Designing a minibinder against a MarR family regulator

The target was a MarR family transcriptional regulator from a Myxococcales bacterium. Its binding site was largely helical, with nonpolar side chains lying among polar ones and a short loop alongside.

Target sequence: MRQLPPGTRTDVDARRAQVDLFLALGRIQAVVQRRTAELFEAEGLGQITPAQSNVLMVVFQARRPITAREIARTLGVAEPTVSRFIKALERDGWVRRAPDPGDKRARLIEATAKARAALPRFIHMANLLMDQAFGGLEPAGMRGLCEGVSRIVANLSPDEG

Starting minibinder, 63 residues: SEEEVREVRRLFRELNRASVELGKASRRHARENGGSLDDADERVASSIFMIRVVLYALLLAAS

Co-folded model of the target and the binder:
């Protein structure tokens, strides 16, 4: 194989590694989505979507009844979208709505017993996903990955401070 | 332990911040390309879900 001109061979190798990394990072989301769907089916959770489940997890995290507006703020998605997720969750018995005593136009969202009973399955499949995804990754390799990704993010983020 | 709880709560704040930034970027992309804002939001909520479950499990273990 012919050598590249002097001064460009190191650049080509470095660029190849950079491209390989970006392509790999692009694949991670698709692979995680596919595996998540498989895990939902295996755990008997095919009747709830990951997006709806994220709403439910925000409710668990709050440990108190909260509003659709609070959920939307936490998730960074539009309030109408959250309202649609809550309606589906309520229809299928995952959450219930109650009047907010402090604001009669607002509804408080609470997890049901069905949702609380399913929590161990959500945790189990998340642990399975993490164990599979990070299997064989040694602590030093993990630290190097975290440091490298953080550097890339910092380089590409406008320095607002 | 108290230290572990503090660290998990910090990670929740980081997750929430990342979710908001991803939502902004996803909606901007959808608007620029004639895409559905509802679909963009659903993808964001889906993509962050497993990380939130992991953090919640860590919070329970640390408590």
């Amino acid at each position: 194989m012919r050598q590249l001109p002097p001064g460009t061979r190191t650049d080509v190798d470095a660029r190849r590694a950079q491209v390989d990394l970006f392509l790999a990072l692009g694949r991670i989301q698709a692979v995680v989505q596919r595996r998540t769907a498989e895990l939902f089916e295996a755990e008997g959770l095919g009747q709830i979507t990951p997006a709806q489940s994220n709403v439910l997890m925000v409710v668990f995290q709050a440990r108190r009844p909260i509003t659709a507006r609070e959920i939307a703020r936490t998730l960074g998605v539009a309030e109408p979208t959250v309202s649609r997720f809550i309606k589906a969750l309520e229809r299928d018995g995952w959450v219930r709505r109650a009047p907010d005593p402090g604001d009669k136009r607002a509804r408080l969202i609470e997890a049901t017993a069905k949702a609380r009973a399913a929590l161990p399955r959500f945790i189990h499949m998340a642990n399975l996903l993490m164990d599979q995804a990070f299997g064989g990754l040694e602590p030093a390799g993990m630290r190097g990955l975290c440091e490298g990704v953080s550097r890339i993010v910092a380089n590409l983020s406008p320095d607002e401070g | 332990s108290e230290e572990e709880v503090r660290e998990v709560r910090r990670l929740f704040r980081e997750l929430n911040r990342a979710s908001v930034e991803l939502g902004k970027a996803s909606r901007r992309h959808a608007r620029e390309n004639g895409g559905s804002l509802d679909d963009a939001d659903e993808r964001v909520a889906s993509s962050i879900f497993m990380i939130r479950v992991v953090l919640y499990a860590l919070l329970l273990a640390a408590s």

The binder's second helix supplied most of the starting contacts. It ran from target Thr81, Arg84 and Phe85, past Asn54 and Met57, to a nonpolar stretch including Phe122, Ile123 and Met130. The binder's first helix met target Gln61, Leu75 and Gly76.

All structures and effects on binding described here were predicted by computation, not measured. Each mutant was made from, and compared with, the best design so far, called the incumbent.

1. The double substitution p.Asp38Asn and p.Asp41Glu, early in the second helix, ranked worse. Binder Asp38 had formed a salt bridge with target Arg84, while Asp41 had hydrogen-bonded to target Thr81 and the Ala78 backbone. Neither replacement held a steady contact. Removing one charge and moving the other outward probably loosened this end of the helix, although the two effects could not be separated.

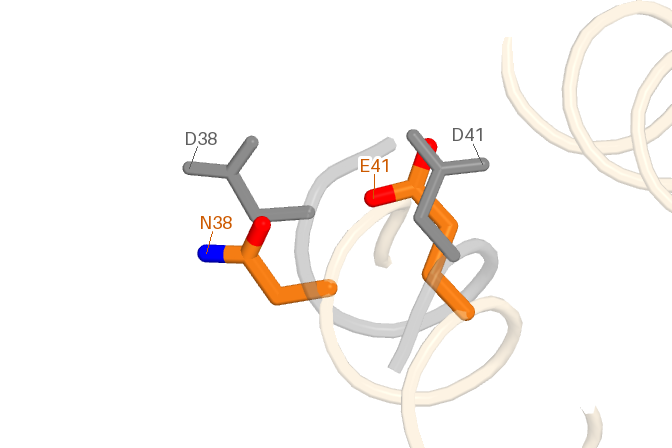
The substitutions p.Asp38Asn and p.Asp41Glu, with the old binder laid onto the new pose, old side chains gray and new ones orange; target residues, blue in close-ups, are too distant to appear. These views use one predicted model apiece and draw its polar contacts as dashes; the description keeps to bonds found in a majority of the models.

2. With p.Ala57Ser, late in the second helix, the ranking was essentially unchanged. Serine rested against target Ile123 as alanine had, and binder Val54 gained contact with target Ala126. The added hydroxyl seemed tolerated without offering an advantage, and the incumbent stayed.

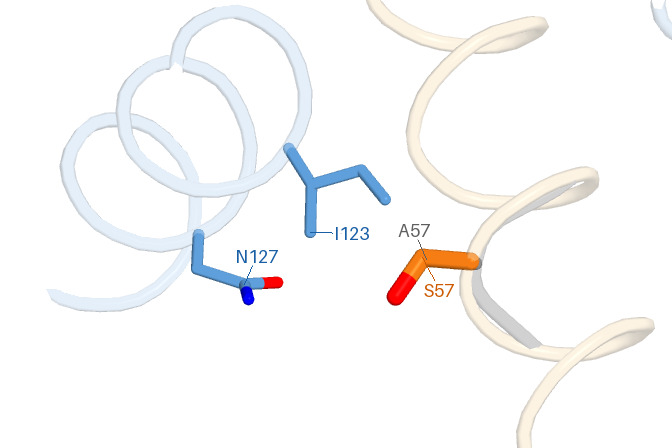
The binder's p.Ala57Ser beside target Ile123 and Asn127.

3. The mutant p.Arg52Tyr, in the second helix, was a far poorer predicted binder. Arginine had hydrogen-bonded to target Asn54 and Gln61 while lying against Met57 and Val58. Tyrosine kept the nonpolar contacts and reached target Leu75, but those hydrogen bonds disappeared, as did the bonds from binder Arg27 and Asp41 to the target's loop backbone. A rigid ring apparently could not replace a flexible chain tipped with hydrogen-bond donors.

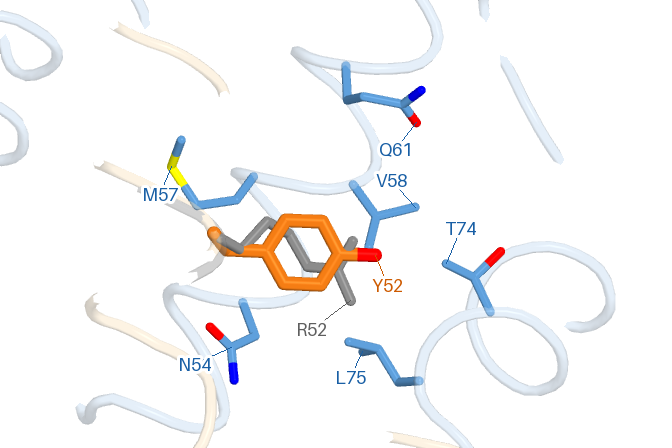
The binder's p.Arg52Tyr among target Asn54, Met57, Val58, Gln61 and Leu75.

4. After p.Ser46Leu, midway along the second helix, the modelled interface deteriorated. Serine had only grazed target Pro50 and Ala51, whereas leucine engaged Gln33, Thr36, Ala37 and Pro50. However, binder Asp41 lost its bond to target Ala78, and binder Glu42 and Val44 left target Phe85 and Val77, respectively. The extra bulk may have shifted the helix, gaining local contact at its neighbours' expense.

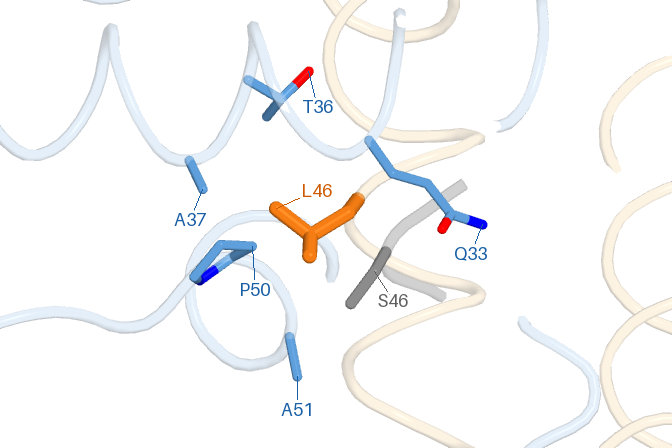
The binder's p.Ser46Leu with target Gln33, Thr36, Ala37, Pro50 and Ala51.

5. The substitution p.Tyr56His, late in the second helix, was expected to reduce affinity. Histidine met the same target residues as tyrosine: Met57, Phe60, Gln61 and Leu119. The local partners therefore did not explain the decline, though a smaller, more polar ring might cover this mostly nonpolar patch less well.

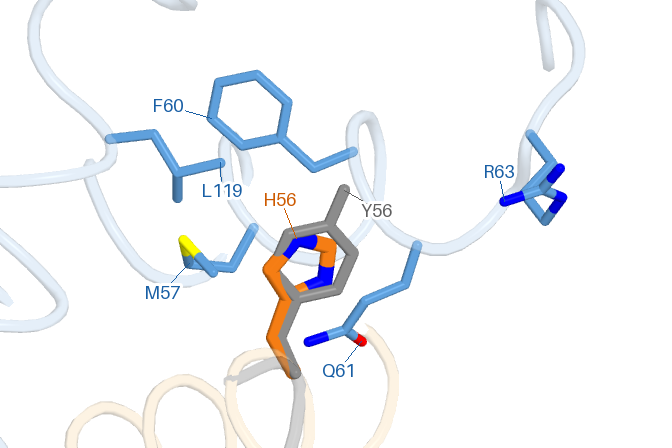
The binder's p.Tyr56His near target Met57, Phe60, Gln61 and Leu119.

6. At the centre of the second helix, p.Phe49Asn ranked worse. Phenylalanine had sat among target Phe40, Pro50, Ser53, Asn54, Met57 and Phe122. Asparagine made hydrogen bonds to target Ser53 and the Asn54 backbone but no longer reached Phe40, Met57 or Phe122. The new polar bonds apparently did not repay the loss of hydrophobic burial.

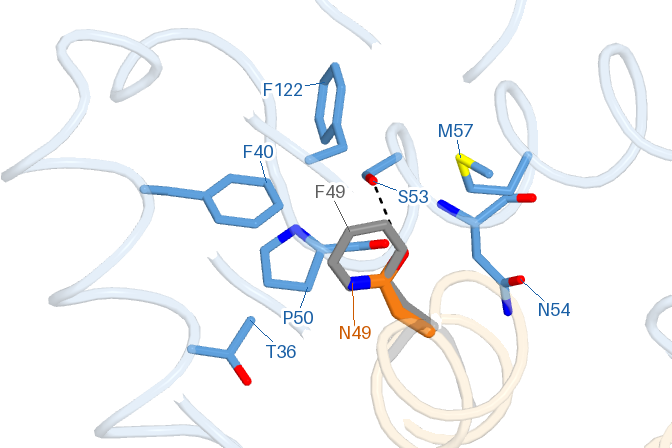
The binder's p.Phe49Asn among target Phe40, Ser53, Asn54, Met57 and Phe122.

7. Near the binder's C-terminus, p.Leu60Gln left predicted binding about the same. Both side chains merely brushed target Ile123, suggesting a peripheral position where hydrophobicity mattered little. The substitution was not carried forward.

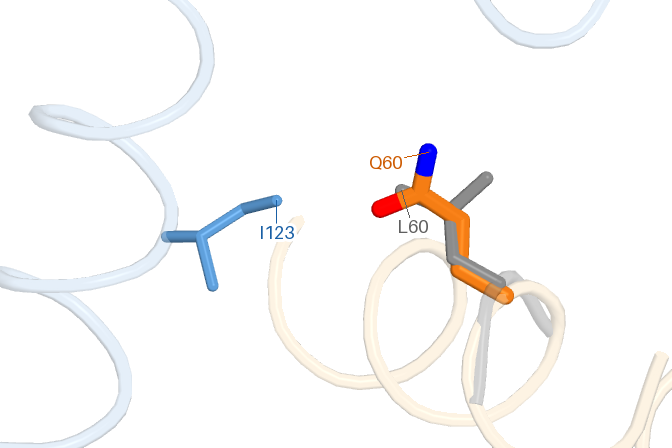
The binder's p.Leu60Gln beside target Ile123.

8. In the first helix, p.Arg27Tyr ranked far worse. Arginine had donated a hydrogen bond to the backbone of target Gly76; tyrosine instead leaned on Val77. Binder Asp41 also lost its contact with target Val77 and its bonds to Ala78 and Thr81. The ring may have disrupted a polar network through which both binder helices held the target loop.

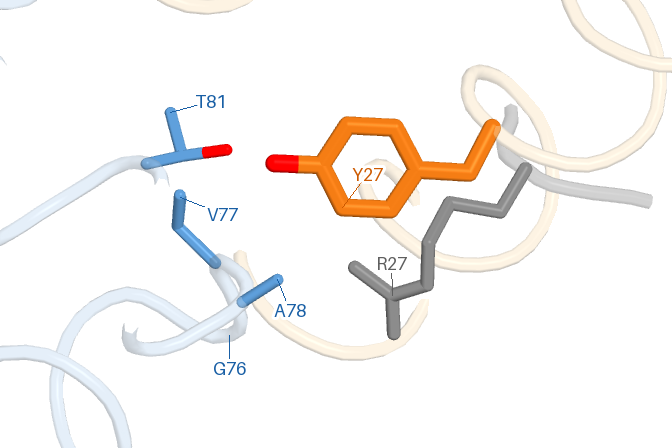
The binder's p.Arg27Tyr with target Gly76, Val77, Ala78 and Thr81.

9. Combining p.Arg27Gln with p.Phe49Pro gave a far poorer predicted binder. Glutamine scarcely reached the target loop and lost the bond to Gly76. Of phenylalanine's target partners, proline retained only Pro50. Proline also lacks the backbone hydrogen needed for regular helical bonding, so it may have strained the second helix. Either substitution could have contributed to the large decline.

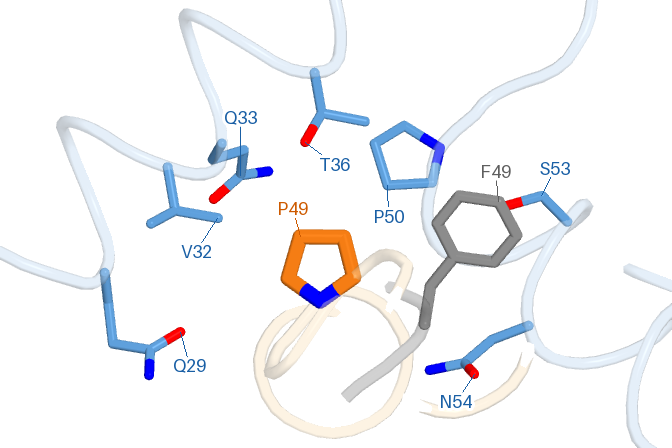
The binder's p.Phe49Pro with target residues including Thr36, Pro50, Ser53 and Asn54.

10. In the first helix, p.Asn16Glu ranked better, and this mutant became the incumbent. Asparagine had made only glancing contact with target Gln61 and Thr74, whereas glutamate settled against Thr74. Greater reach may have helped, as might a negative charge near target Arg73. The gain came even though binder Ser19 lost its bond to the target Leu75 backbone and binder Val20 left target Gly76.

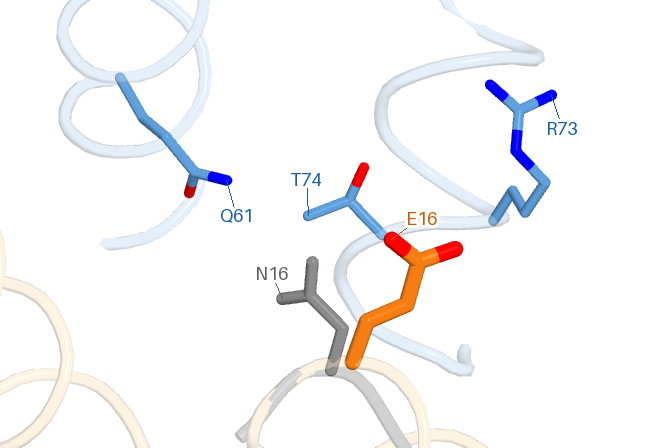
The binder's p.Asn16Glu near target Gln61, Arg73 and Thr74.

11. With p.Glu16Leu and p.Leu59Asp, one in each helix, the modelled interface deteriorated sharply. Binder Leu16 lost glutamate's contact with target Thr74, and binder Phe12 and Ser19 came away from target Gln61 and Leu75. Position 59 had no stable target partner before or after. The pattern suggested that part of the first helix had disengaged, but an indirect effect of the aspartate could not be excluded.

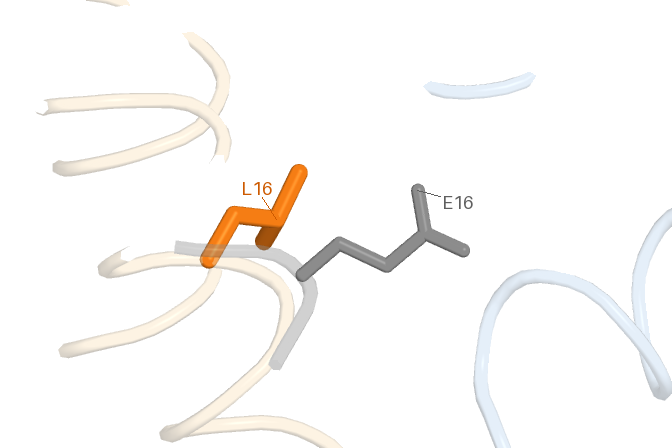
The binder's p.Glu16Leu, with the old binder laid onto the new pose and no target residue near enough to draw.

12. The pair p.Val54Ala and p.Leu60Glu, late in the second helix, ranked level with the incumbent and was not kept. Alanine still touched target Met130, as valine had. Glutamate exchanged leucine's faint contact with target Ile123 for a salt bridge to Arg63. Such a bridge at the rim may be worth little in competition with water, or the smaller alanine may have offset it.

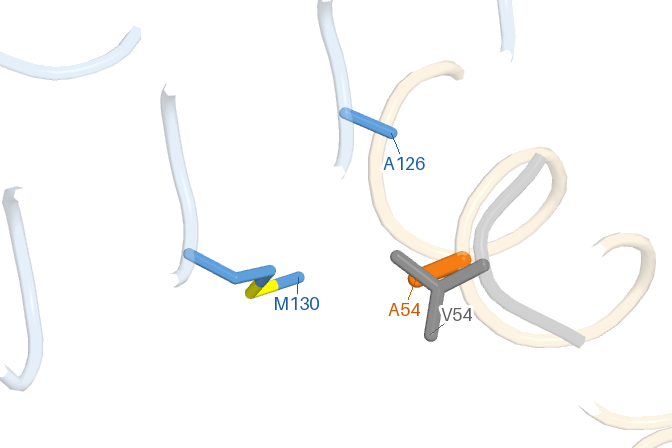
The binder's p.Val54Ala beside target Ala126 and Met130.

13. Together, p.Phe12Ile and p.Glu16Arg in the first helix made no appreciable difference to predicted affinity, so the incumbent remained. Isoleucine preserved the contact with target Gln61, and arginine that with Thr74. Tolerance of a charge reversal suggested that a long polar side chain mattered more at binder position 16 than the sign of its charge, although arginine was not tested alone.

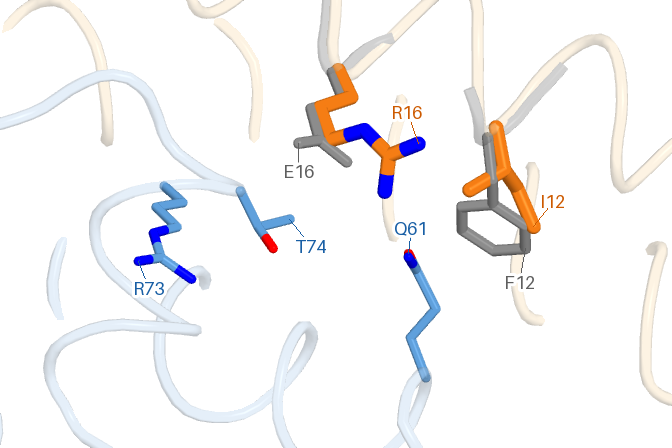
The binder's p.Phe12Ile and p.Glu16Arg with target Gln61, Arg73 and Thr74.

14. The mutant carrying p.Asp38Glu and p.Ile48Ser, both in the second helix, was a better predicted binder and became the incumbent. Glutamate maintained the salt bridge to target Arg84. Serine traded isoleucine's contact with target Leu75 for a hydrogen bond to Asn54. Meanwhile, binder Ala45 gained target Phe85, and binder Phe49 lost target Pro50. A longer acid might reach the arginine more comfortably, and a small hydroxyl suits an amide partner, but neither substitution could be credited alone.

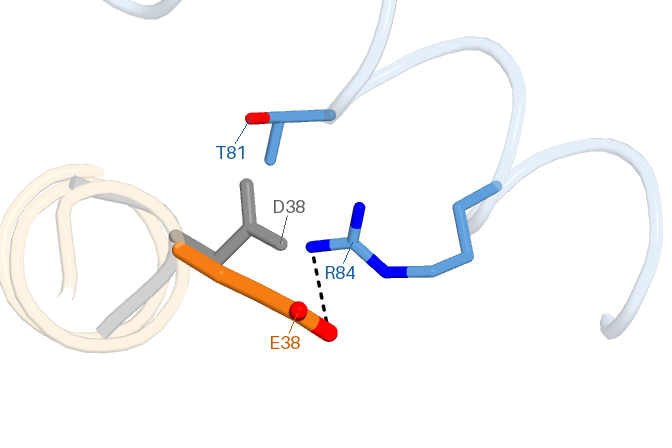
The binder's p.Asp38Glu near target Thr81 and Arg84.

15. The ranking held steady with p.Leu59Tyr, near the end of the second helix. Leucine had hardly reached target Arg63, while tyrosine lay against it and formed a hydrogen bond. These added contacts brought no evident benefit, perhaps because they lay at the edge of the site, and leucine was retained.

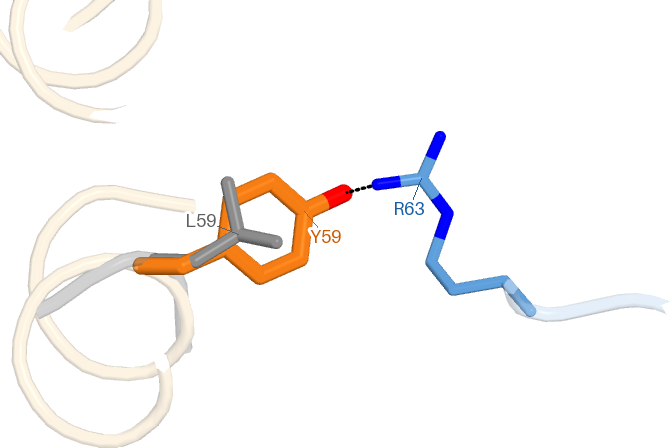
The binder's p.Leu59Tyr beside target Arg63.

16. The adjacent substitutions p.Ser48His and p.Phe49Thr were expected to reduce affinity greatly. Histidine lost serine's hydrogen bond to target Asn54. Threonine touched target Thr36, Phe40 and Pro50 but gave up Ser53, Asn54, Met57, Phe122 and Met125. Binder Tyr56 also lost target Met57. Enlarging a small polar residue while shrinking its aromatic neighbour probably spoiled the central fit, with the share of each unresolved.

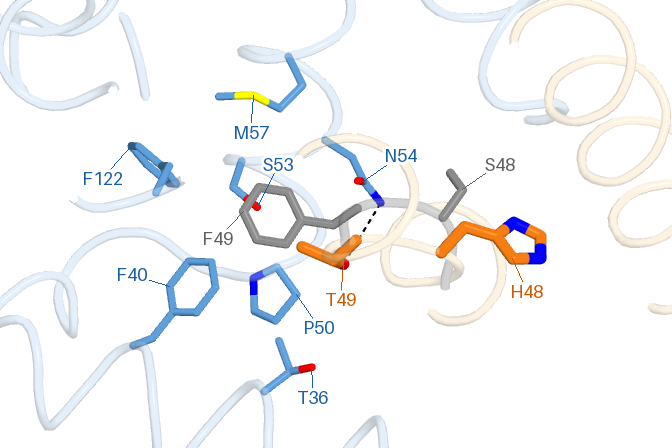
The binder's p.Ser48His and p.Phe49Thr among target Thr36, Phe40, Pro50, Asn54, Met57 and Phe122.

17. In the middle of the second helix, p.Met50Phe ranked about the same and was not adopted. Phenylalanine contacted target Thr36, Met125, Ala126 and Leu129, just as methionine had. This largely nonpolar patch seemed to accommodate a flexible chain and an aromatic ring about equally well.

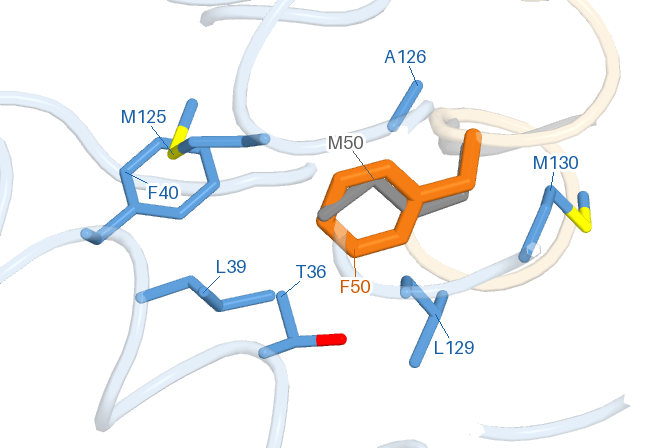
The binder's p.Met50Phe with target residues including Thr36, Met125, Ala126 and Leu129.

18. Introducing p.Ser48Asp with p.Tyr56Trp produced a poorer predicted binder. Aspartate kept the hydrogen bond to target Asn54. Tryptophan retained target Met57, Phe60 and Leu119 but exchanged Gln61 for Ile123. Binder Glu21 also lay near the like-charged target Glu160, though that had occurred without evident cost in the previous mutant. Partly burying a charge or accommodating a larger ring could each have been responsible.

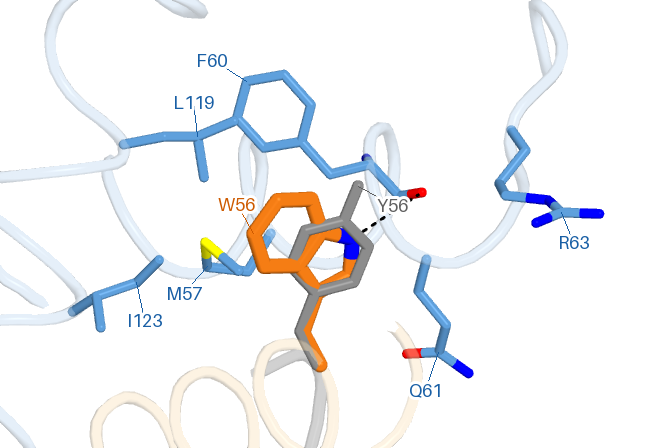
The binder's p.Tyr56Trp near target Met57, Phe60, Gln61, Leu119 and Ile123.

19. With p.Phe12Tyr in the first helix and p.Val54Thr in the second, the modelled interface neither improved nor deteriorated appreciably. Tyrosine stayed against target Gln61, while threonine only skimmed target Ala126 and Met130, loosening valine's contact with the latter. The added hydroxyls appeared tolerable together, and the incumbent stood.

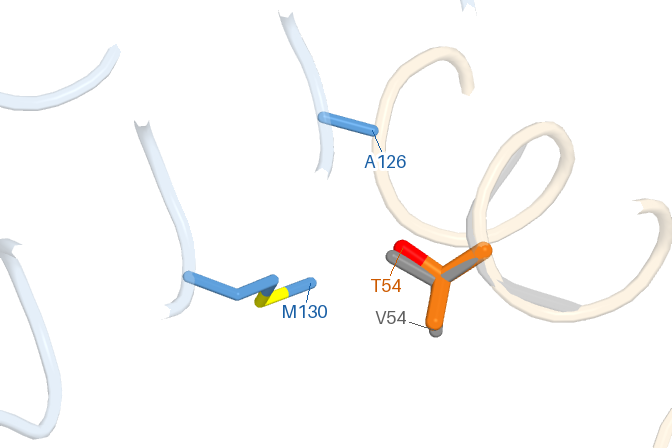
The binder's p.Val54Thr beside target Ala126 and Met130.

The best design overall was mutant 14, which carried p.Asn16Glu, p.Asp38Glu and p.Ile48Ser. It ranked far better than the starting design, and its interface was predicted with confidence. In its final model, binder Glu16 also formed a salt bridge with target Arg73.

Final sequence: SEEEVREVRRLFRELERASVELGKASRRHARENGGSLEDADERVASSSFMIRVVLYALLLAAS

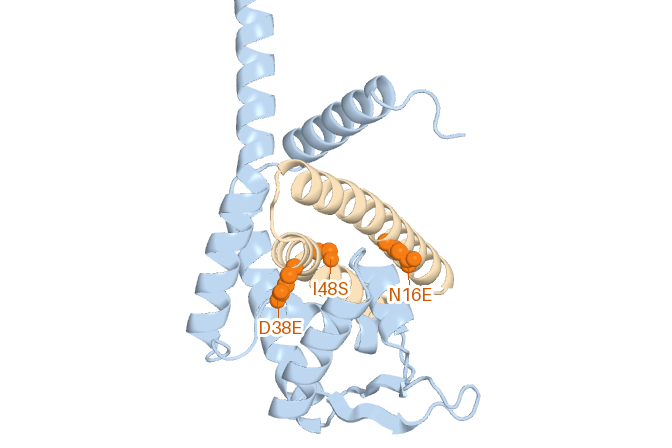
The whole final complex, with the target pale blue, the binder pale orange and the side chains that differ from the start as orange spheres.

The predictions favored a binder whose second helix presented a hydrophobic centre. Binder Phe49 supplied a large ring against target Phe40, Met57 and Phe122, and binder Tyr56 suited the patch around target Phe60 and Leu119 better than histidine did. Binder position 50 accepted methionine or phenylalanine. Binder Val53 added nonpolar contact but was never varied.

Around that centre, the predictions favored well-placed polar groups on the binder: Arg52 for target Asn54 and Gln61, and Arg27 and Asp41 for the target's Gly76 to Ala78 loop. They also favored a long polar residue at binder position 16, near target Thr74, and the combination of binder Glu38 and Ser48, facing target Arg84 and Asn54.

The changes to avoid, by these predictions, were tyrosine in place of binder Arg27 or Arg52, smaller residues at position 49 and leucine's bulk at position 46. Binder positions 12, 54, 57 and 60 tolerated the substitutions tried, and new bonds to target Arg63 brought no clear gain. Extra contacts did not rescue mutants that gave up central hydrophobic packing or the hydrogen bonds to the target loop.